# Substitutions in a minibinder against ChiA1-BD-binding domain protein

The target is ChiA1-BD-binding domain protein: MSLTNNQKQLIELVSSMLPTAPAEIAQKNVDWYKQWSAGEKLSVGDRRAYEGILYEVVQAHTMQSGWEPPNVPALFKRVWTEEWPEWAQPTGAHDAYAKGAKVTHNGKKWISTADNNVWEPGVYGWEEIE

The starting minibinder is: DAMRKMFEKMKKSLLKAFKEYADKKILKRLEKLLDENEDVMVKAMRRAFKERYGDDFGDPDDIDIDDYSLSDISEVFLEALELLAALA

In silico complex, binder last:
């Protein structure tokens, strides 16, 4: 005997909603997505979680050790990224902001006007937008 | 039963996730479908749990569900849906 109509509808509803959830909502609910693991065969559009970040497959492949999503931007893209991430105090040259970098700070949006920007928005080196 | 508790926790999480983007009509339908299919889902989840965690974890009915993350629970549920779809 095949599945009941109600069972088919449940499977269809859940299976359709996860791949199509809006990007920010999908990232907020990352626990709903299967974890990345080596050895799994992936298709374009599949979504997998890795270290709390949701990724989408952009090229079909079989996952391998060493091909974790952050390491292979040719195979995965983040589902959602903040356009204006919260400003964080840089600790050195490696995490200083570039000219044109976008941040949120004190409820306002800022664009960096300096290279190697280690300054707090509102003090120096940032132009307030809006 | 542990699997039934796991299903209930999963149901709450799923409805909460969809509340953020689905309208009330869709949420009501999802809740009704989950409730009407609880017994078959619990059975499928028991099978999925055993396949995922193997013999070393013993009887699924004897587990403490508080030892399992929401991510673990979601994977068991989704694997159970796959098992149902494959058995049809």
């Amino acid at each position: 005997m095949s599945l009941t109509n109600n069972q088919k509808q449940l499977i269809e509803l859940v299976s359709s909603m996860l791949p199509t959830a809006p990007a920010e909502i999908a990232q907020k609910n990352v626990d709903w997505y299967k974890q990345w693991s080596a050895g799994e065969k992936l298709s374009v559009g599949d979504r997998r979680a890795y270290e709390g970040i949701l990724y989408e497959v952009v090229q079909a492949h079989t996952m391998q050790s060493g091909w974790e999503p952050p390491n292979v931007p040719a195979l995965f893209k983040r589902v959602w990224t903040e356009e204006w991430p919260e400003w964080a105090q840089p600790t050195g040259a490696h995490d200083a902001y570039a000219k044109g970098a976008k941040v949120t700070h004190n409820g306002k949006k800022w664009i960096s006007t300096a290279d190697n920007n280690v300054w707090e928005p509102g003090v120096y080196g940032w132009e307030e937008i809006e | 039963d542990a699997m039934r508790k796991m299903f209930e926790k999963m149901k709450k999480s799923l409805l909460k996730a969809f509340k953020e983007y689905a309208d009330k009509k869709i949420l009501k339908r999802l809740e009704k479908l989950l409730d009407e299919n609880e017994d078959v889902m619990v059975k499928a989840m028991r099978r999925a749990f055993k396949e995922r965690y193997g013999d070393d974890f013993g009887d699924p009915d004897d587990i403490d569900i508080d030892d399992y993350s929401l991510s673990d629970i979601s994977e068991v549920f989704l694997e159970a849906l796959e098992l149902l779809a494959a058995l049809a």

All structures and binding outcomes here come from calculation, and none has been measured.

Round 1. What does Y21F+Y53F+S71K do to the starting binder? Result: predicted affinity is lower. Binder Y21, in the loop after helix 1, originally lies against target A21, P22 and I25, binder S71 touches target D31, and binder Y53 has no lasting contact. The variant cannot be placed reliably, so the cost of losing two hydroxyls cannot be separated from that of adding lysine.

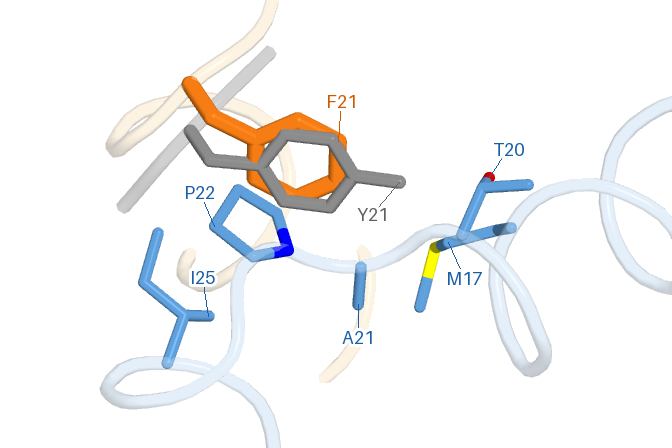
Y21F near target A21, P22 and I25, with the old side chain gray, the new one orange and target residues blue. These views use one predicted model apiece and draw its polar contacts as dashes; the text follows the consensus of the predictions, so the two can differ.

Round 2. How does R29Y+E36D+E75M fare? Result: it is strongly disfavored by the calculation, with no dependable binding mode. The three original side chains hydrogen-bond to target Q9, N6 and the Q35 backbone, respectively. Shortening one and making the others less polar may disrupt those bonds.

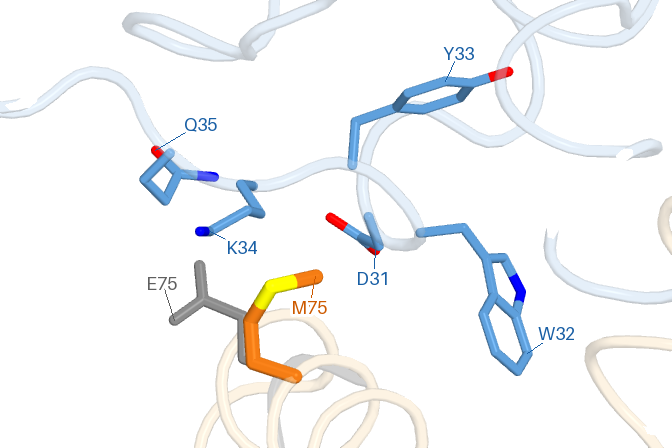
E75M beside target D31 through Q35.

Round 3. What comes of E20F+Y21I+N37Q? Result: it scores far below the starting design. Binder E20 and Y21 normally share target I25, while N37 on helix 2 rests against target Q7 and L10. Both patches are reshaped at once, and the uncertain structure singles out neither.

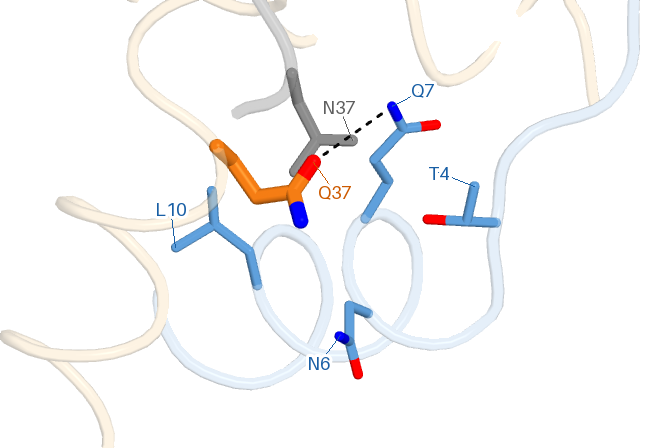
N37Q with target N6, Q7 and L10.

Round 4. What about E20R alone, at the end of helix 1? Result: it is predicted to be deleterious. The glutamate lies on target I25, close to K28. Reversing its charge could repel that lysine, although the model settles on no arrangement that would show this.

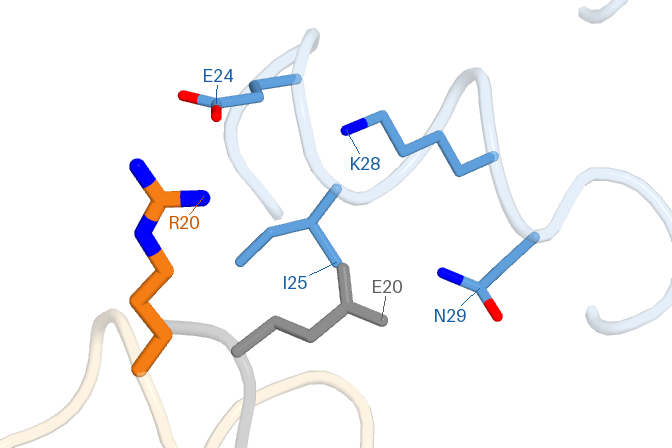
E20R near target E24, I25, K28 and N29.

Round 5. How does A17E+Y21W+L30K compare? Result: predicted affinity is much lower, and the docking is unreliable. Binder A17 and L30 originally touch target W32 and L13. Placing charges against these nonpolar partners is plausibly costly, and the bulkier ring at binder position 21 may also contribute.

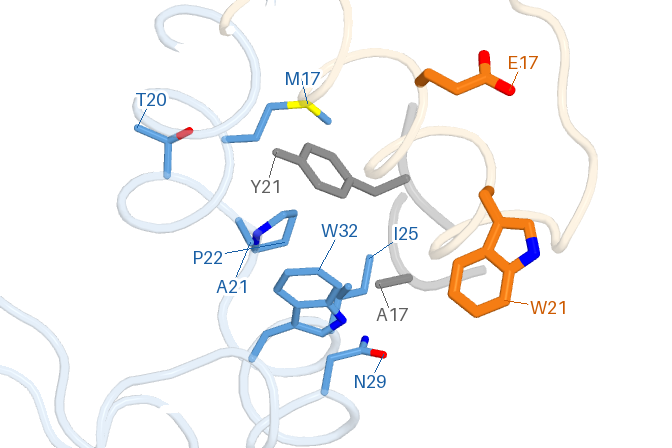
Y21W and A17E, laid onto the earlier design's pose, near target P22, I25 and W32.

Round 6. What is the effect of E20Q+R29H+L33Y? Result: the calculation strongly disfavors it. Binder L33 on helix 2 fits among target N6, Q9 and L10, where tyrosine may be too large. The other substitutions remove a charge beside target I25 and shorten the side chain bonded to Q9. Without a trustworthy complex, the cause stays open.

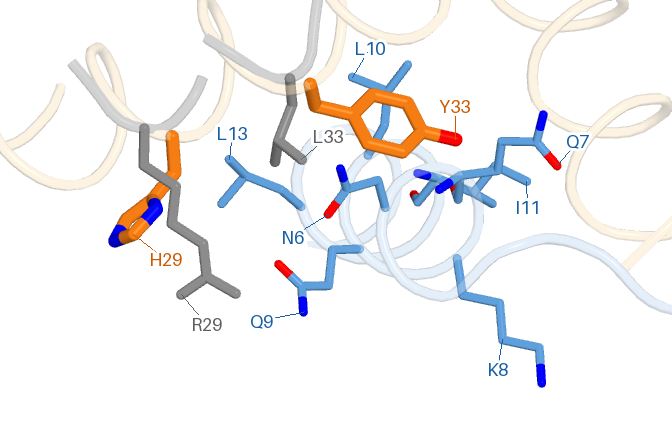
L33Y and R29H, laid onto the earlier design's pose, near target N6, Q9 and L10.

Round 7. What does S71R+E75Q+E82D do on helix 3? Result: it is predicted to be beneficial and becomes the best design so far. Binder R71 keeps the contact with target D31, now offering a complementary charge. Binder Q75 trades a hydrogen bond to the target Q35 backbone for bonds to the backbone of D31 and Y33, and D82 forms a salt bridge with target K34 that E82 lacked. Binder F77 also gains target W32. The set appears to suit this target loop, though no member is tested alone.

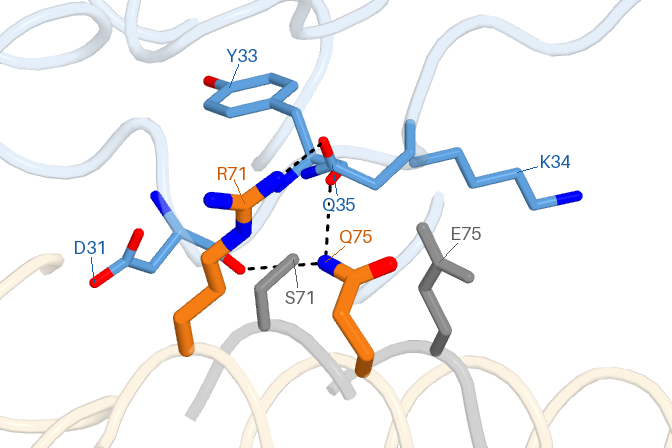
E75Q and S71R with target D31, Y33, K34 and Q35.

Round 8. How does E36Q+L78W+L81W perform on that background? Result: it scores below the best design so far. Binder Q36 preserves the hydrogen bond to target N6. On helix 3, W78 reaches target V14, L18 and K34 but leaves Y33, while W81 adds target L10 and I11. However, binder M10 and S74 lose target W32, and M41 loses target L10, suggesting that the large rings displace existing packing.

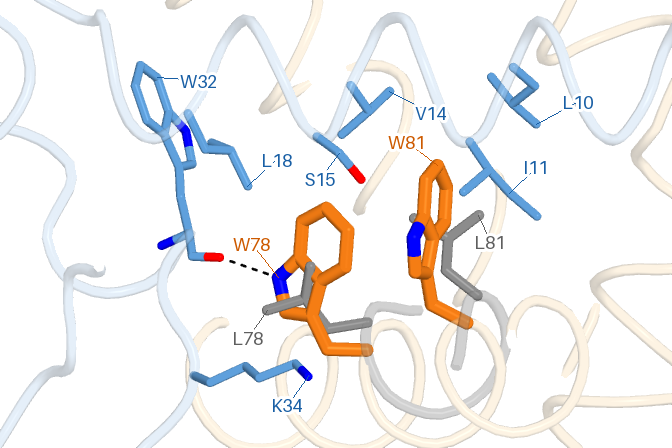
L78W and L81W among target I11, V14, L18, W32 and K34.

Round 9. What happens with V40A on helix 2? Result: it is predicted to be strongly deleterious. The valine rests on target Q7, and with alanine no convincing complex emerges. This small contact, or the support valine gives its neighbors, seems to matter considerably.

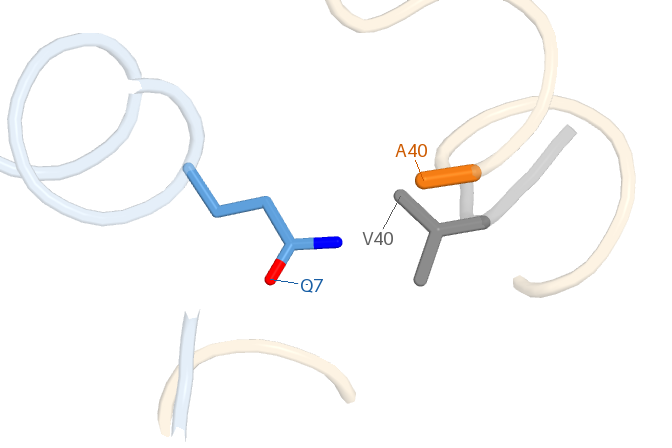
V40A beside target Q7.

Round 10. What happens with A17M on helix 1? Result: predicted affinity is higher, and the substitution is carried forward. In the best design so far, the alanine touches only target N29, whereas methionine also reaches L18, W32 and Y33. Its flexible, nonpolar chain probably fills unused space among them. Binder E20 gains a salt bridge to target K28 as well.

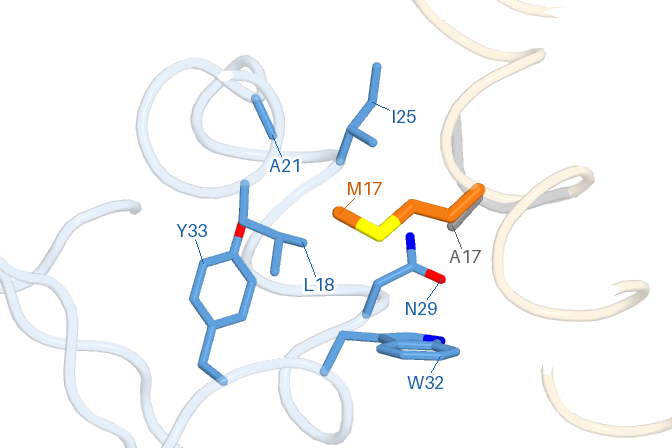
A17M among target L18, N29, W32 and Y33.

Round 11. Where does L14V+M41F+L87F land? Result: it is disfavored by the calculation. Binder V14 and F41 retain their respective partners, target W32 and L10. At the binder's tail, F87 meets target L3 where leucine only grazed M1. Binder A88 loses that same L3 and E20 loses its salt bridge, so the new contact may not repay the losses.

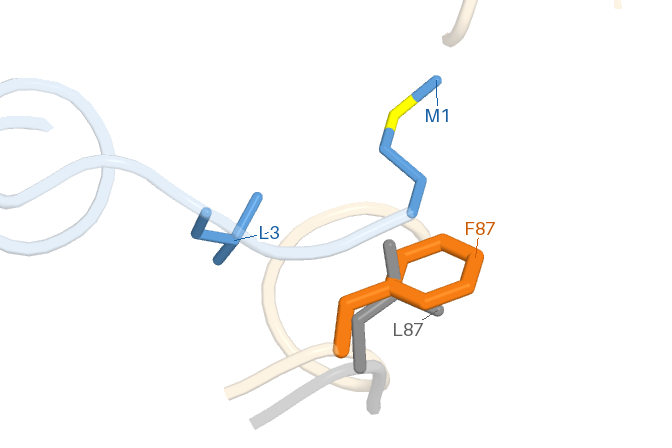
L87F near target M1 and L3.

Round 12. Does L81I on helix 3 make a difference? Result: it is predicted to be about neutral and is not kept. Isoleucine holds target I11 but releases V14, which binder F77 picks up, while binder A85 and A88 lose contacts. The site seems to tolerate a similarly sized aliphatic residue.

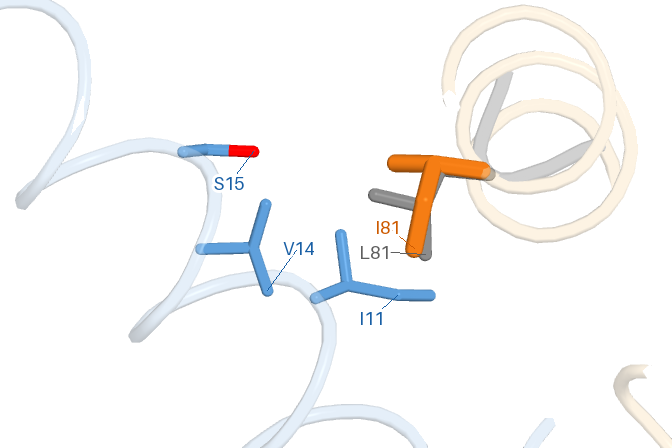
L81I with target I11, V14 and S15.

Round 13. What follows from E20R+R29W+E36N? Result: predicted affinity falls sharply, leaving no well-defined pose. Arginine cannot reproduce binder E20's salt bridge to target K28, consistent with round 4. Shortening binder E36 may also break its bond to target N6, and tryptophan adds bulk where R29 only brushes target Q9.

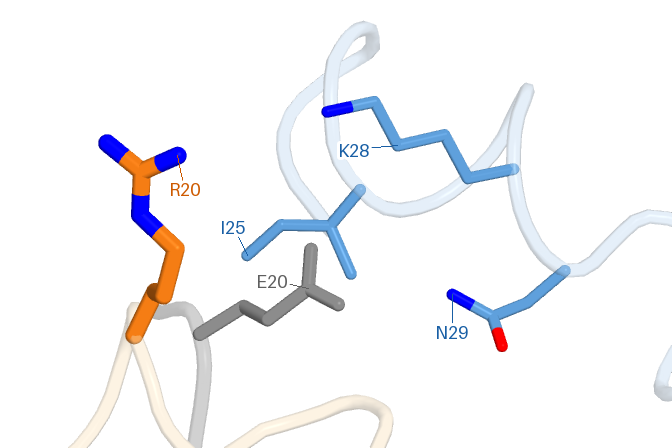
E20R near target I25, K28 and N29.

Round 14. How does E20T+L33F+L87A turn out? Result: it scores far below the best design so far. Binder T20 loses the salt bridge to target K28 and scarcely reaches I25. Binder F33 adds target L13 to its partners, but L81 loses target I11, and position 87 remains marginal. Losing the glutamate is a possible cause, as is crowding by the ring.

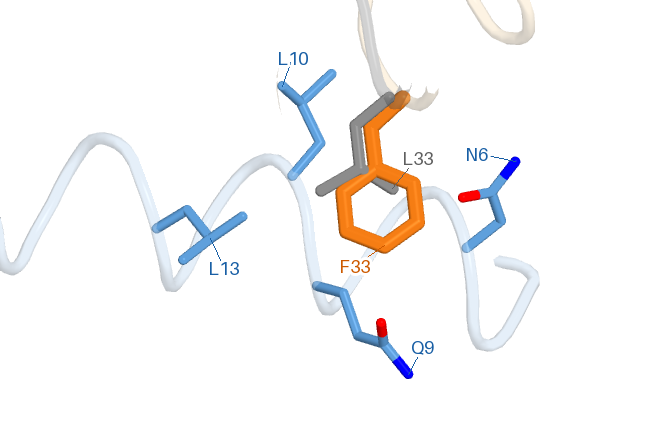
L33F among target N6, Q9, L10 and L13.

Round 15. What does L14K+L84F+A85G bring? Result: it is predicted to be highly deleterious. Binder K14 hydrogen-bonds to the target W32 backbone, but brings a charge into a nonpolar cluster, and binder F77 and L78 both lose W32. Binder F84 takes up target I11 as G85 nearly leaves it. Glycine may also destabilize helix 3.

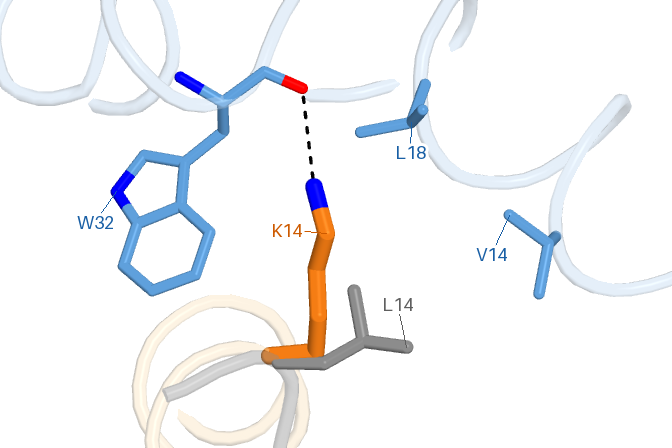
L14K near target V14, L18 and W32.

Round 16. Does R29K on helix 2 change anything? Result: predicted affinity is essentially unchanged, so arginine stays. It only skims target Q9, and lysine does likewise with Q9 and L13. Either long, positive side chain appears adequate at this edge.

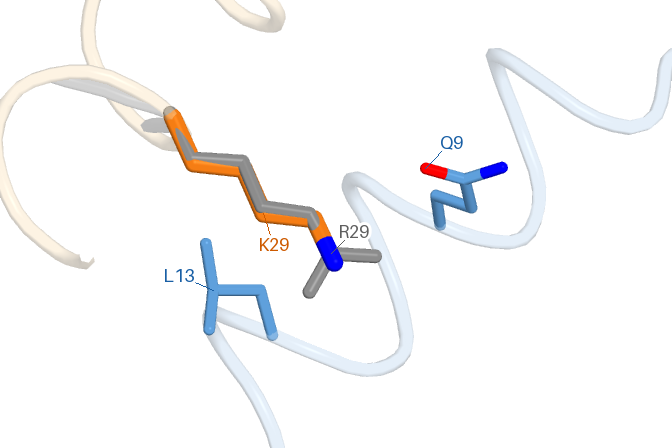
R29K beside target Q9 and L13.

Round 17. How does M10A+V40F+S74A compare? Result: it is favored by the calculation and becomes the best design so far. Binder A10 and A74 both still touch target W32, and their small, helix-friendly side chains may let it sit comfortably. Binder F40 keeps target Q7 and adds L3, while L14 gains target V14. More bulk at position 40 fits the lesson of round 9, but the credit belongs to the set.

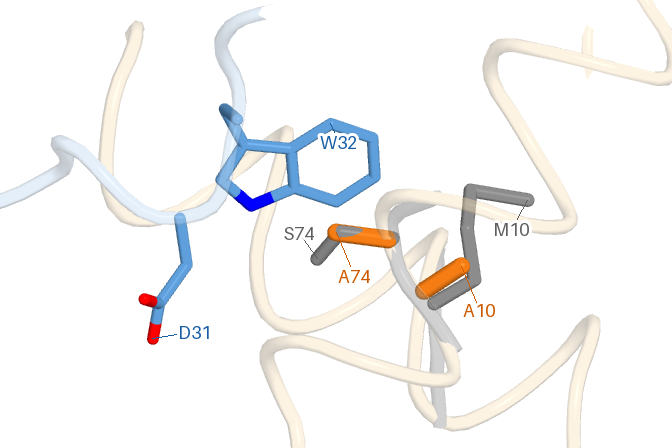
S74A and M10A with target D31 and W32.

Round 18. What is the effect of R29Y+A74L+L78W? Result: predicted affinity is much lower. Binder Y29 hydrogen-bonds to target Q9, and L74 adds target D31. Yet binder W78 exchanges target W32 and Y33 for L18 and K34, and A10 also loses W32. The extra bulk probably disturbs the fit around the target tryptophan.

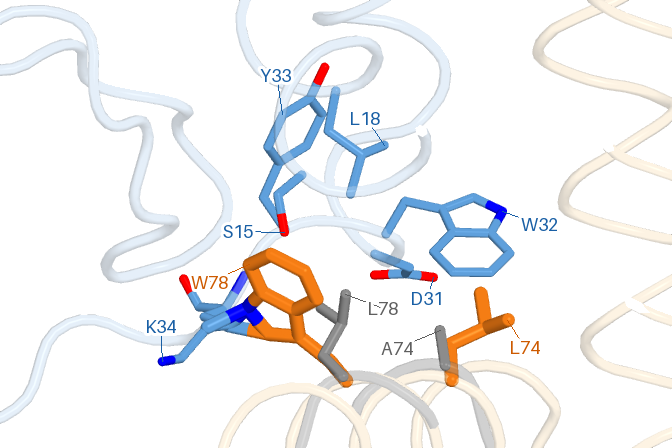
L78W and A74L near target L18, D31, W32 and K34.

Round 19. What about L78F alone? Result: it scores below the best design so far. Phenylalanine likewise leaves target W32 and Y33 for L18 and K34. Every aromatic variant at this binder position loses target Y33, which suggests that leucine's compact shape fits better.

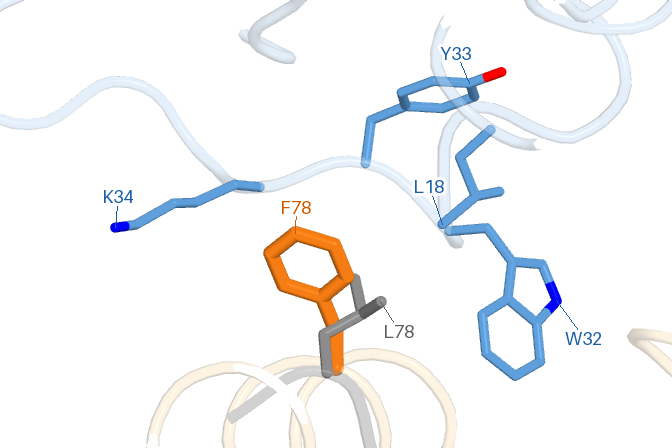
L78F among target L18, W32, Y33 and K34.

The overall best is the round 17 design, carrying M10A+A17M+V40F+S71R+S74A+E75Q+E82D. Its predicted affinity is far higher than the start's, and its interface is modelled with confidence.

Its sequence is: DAMRKMFEKAKKSLLKMFKEYADKKILKRLEKLLDENEDFMVKAMRRAFKERYGDDFGDPDDIDIDDYSLRDIAQVFLEALDLLAALA

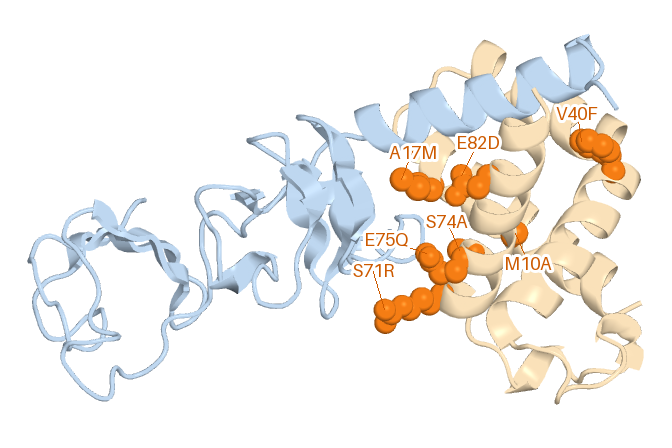
The final complex, with the target pale blue, the binder pale orange and side chains that differ from the start as orange spheres.

The predictions favor a close, mostly nonpolar fit around target W32: binder methionine at 17, leucine at 14 and 78, phenylalanine at 77, small residues at 10 and 74, and a hydrogen bond from S13. Along the target's first helix, they favor binder leucines at 30, 33 and 34, an aliphatic residue at 81, a substantial hydrophobic side chain at 40, and E36 and N37 bonding to target N6.

At the edges, they favor binder R71, Q75 and D82 as a set against the target loop from D31 to Q35, and keeping binder E20 and Y21 on target I25. The clearest things to avoid are arginine at binder position 20, alanine at 40 and an aromatic ring at 78. Charges at binder positions 14, 17 and 30 also look unfavorable, though they were tried only in combinations.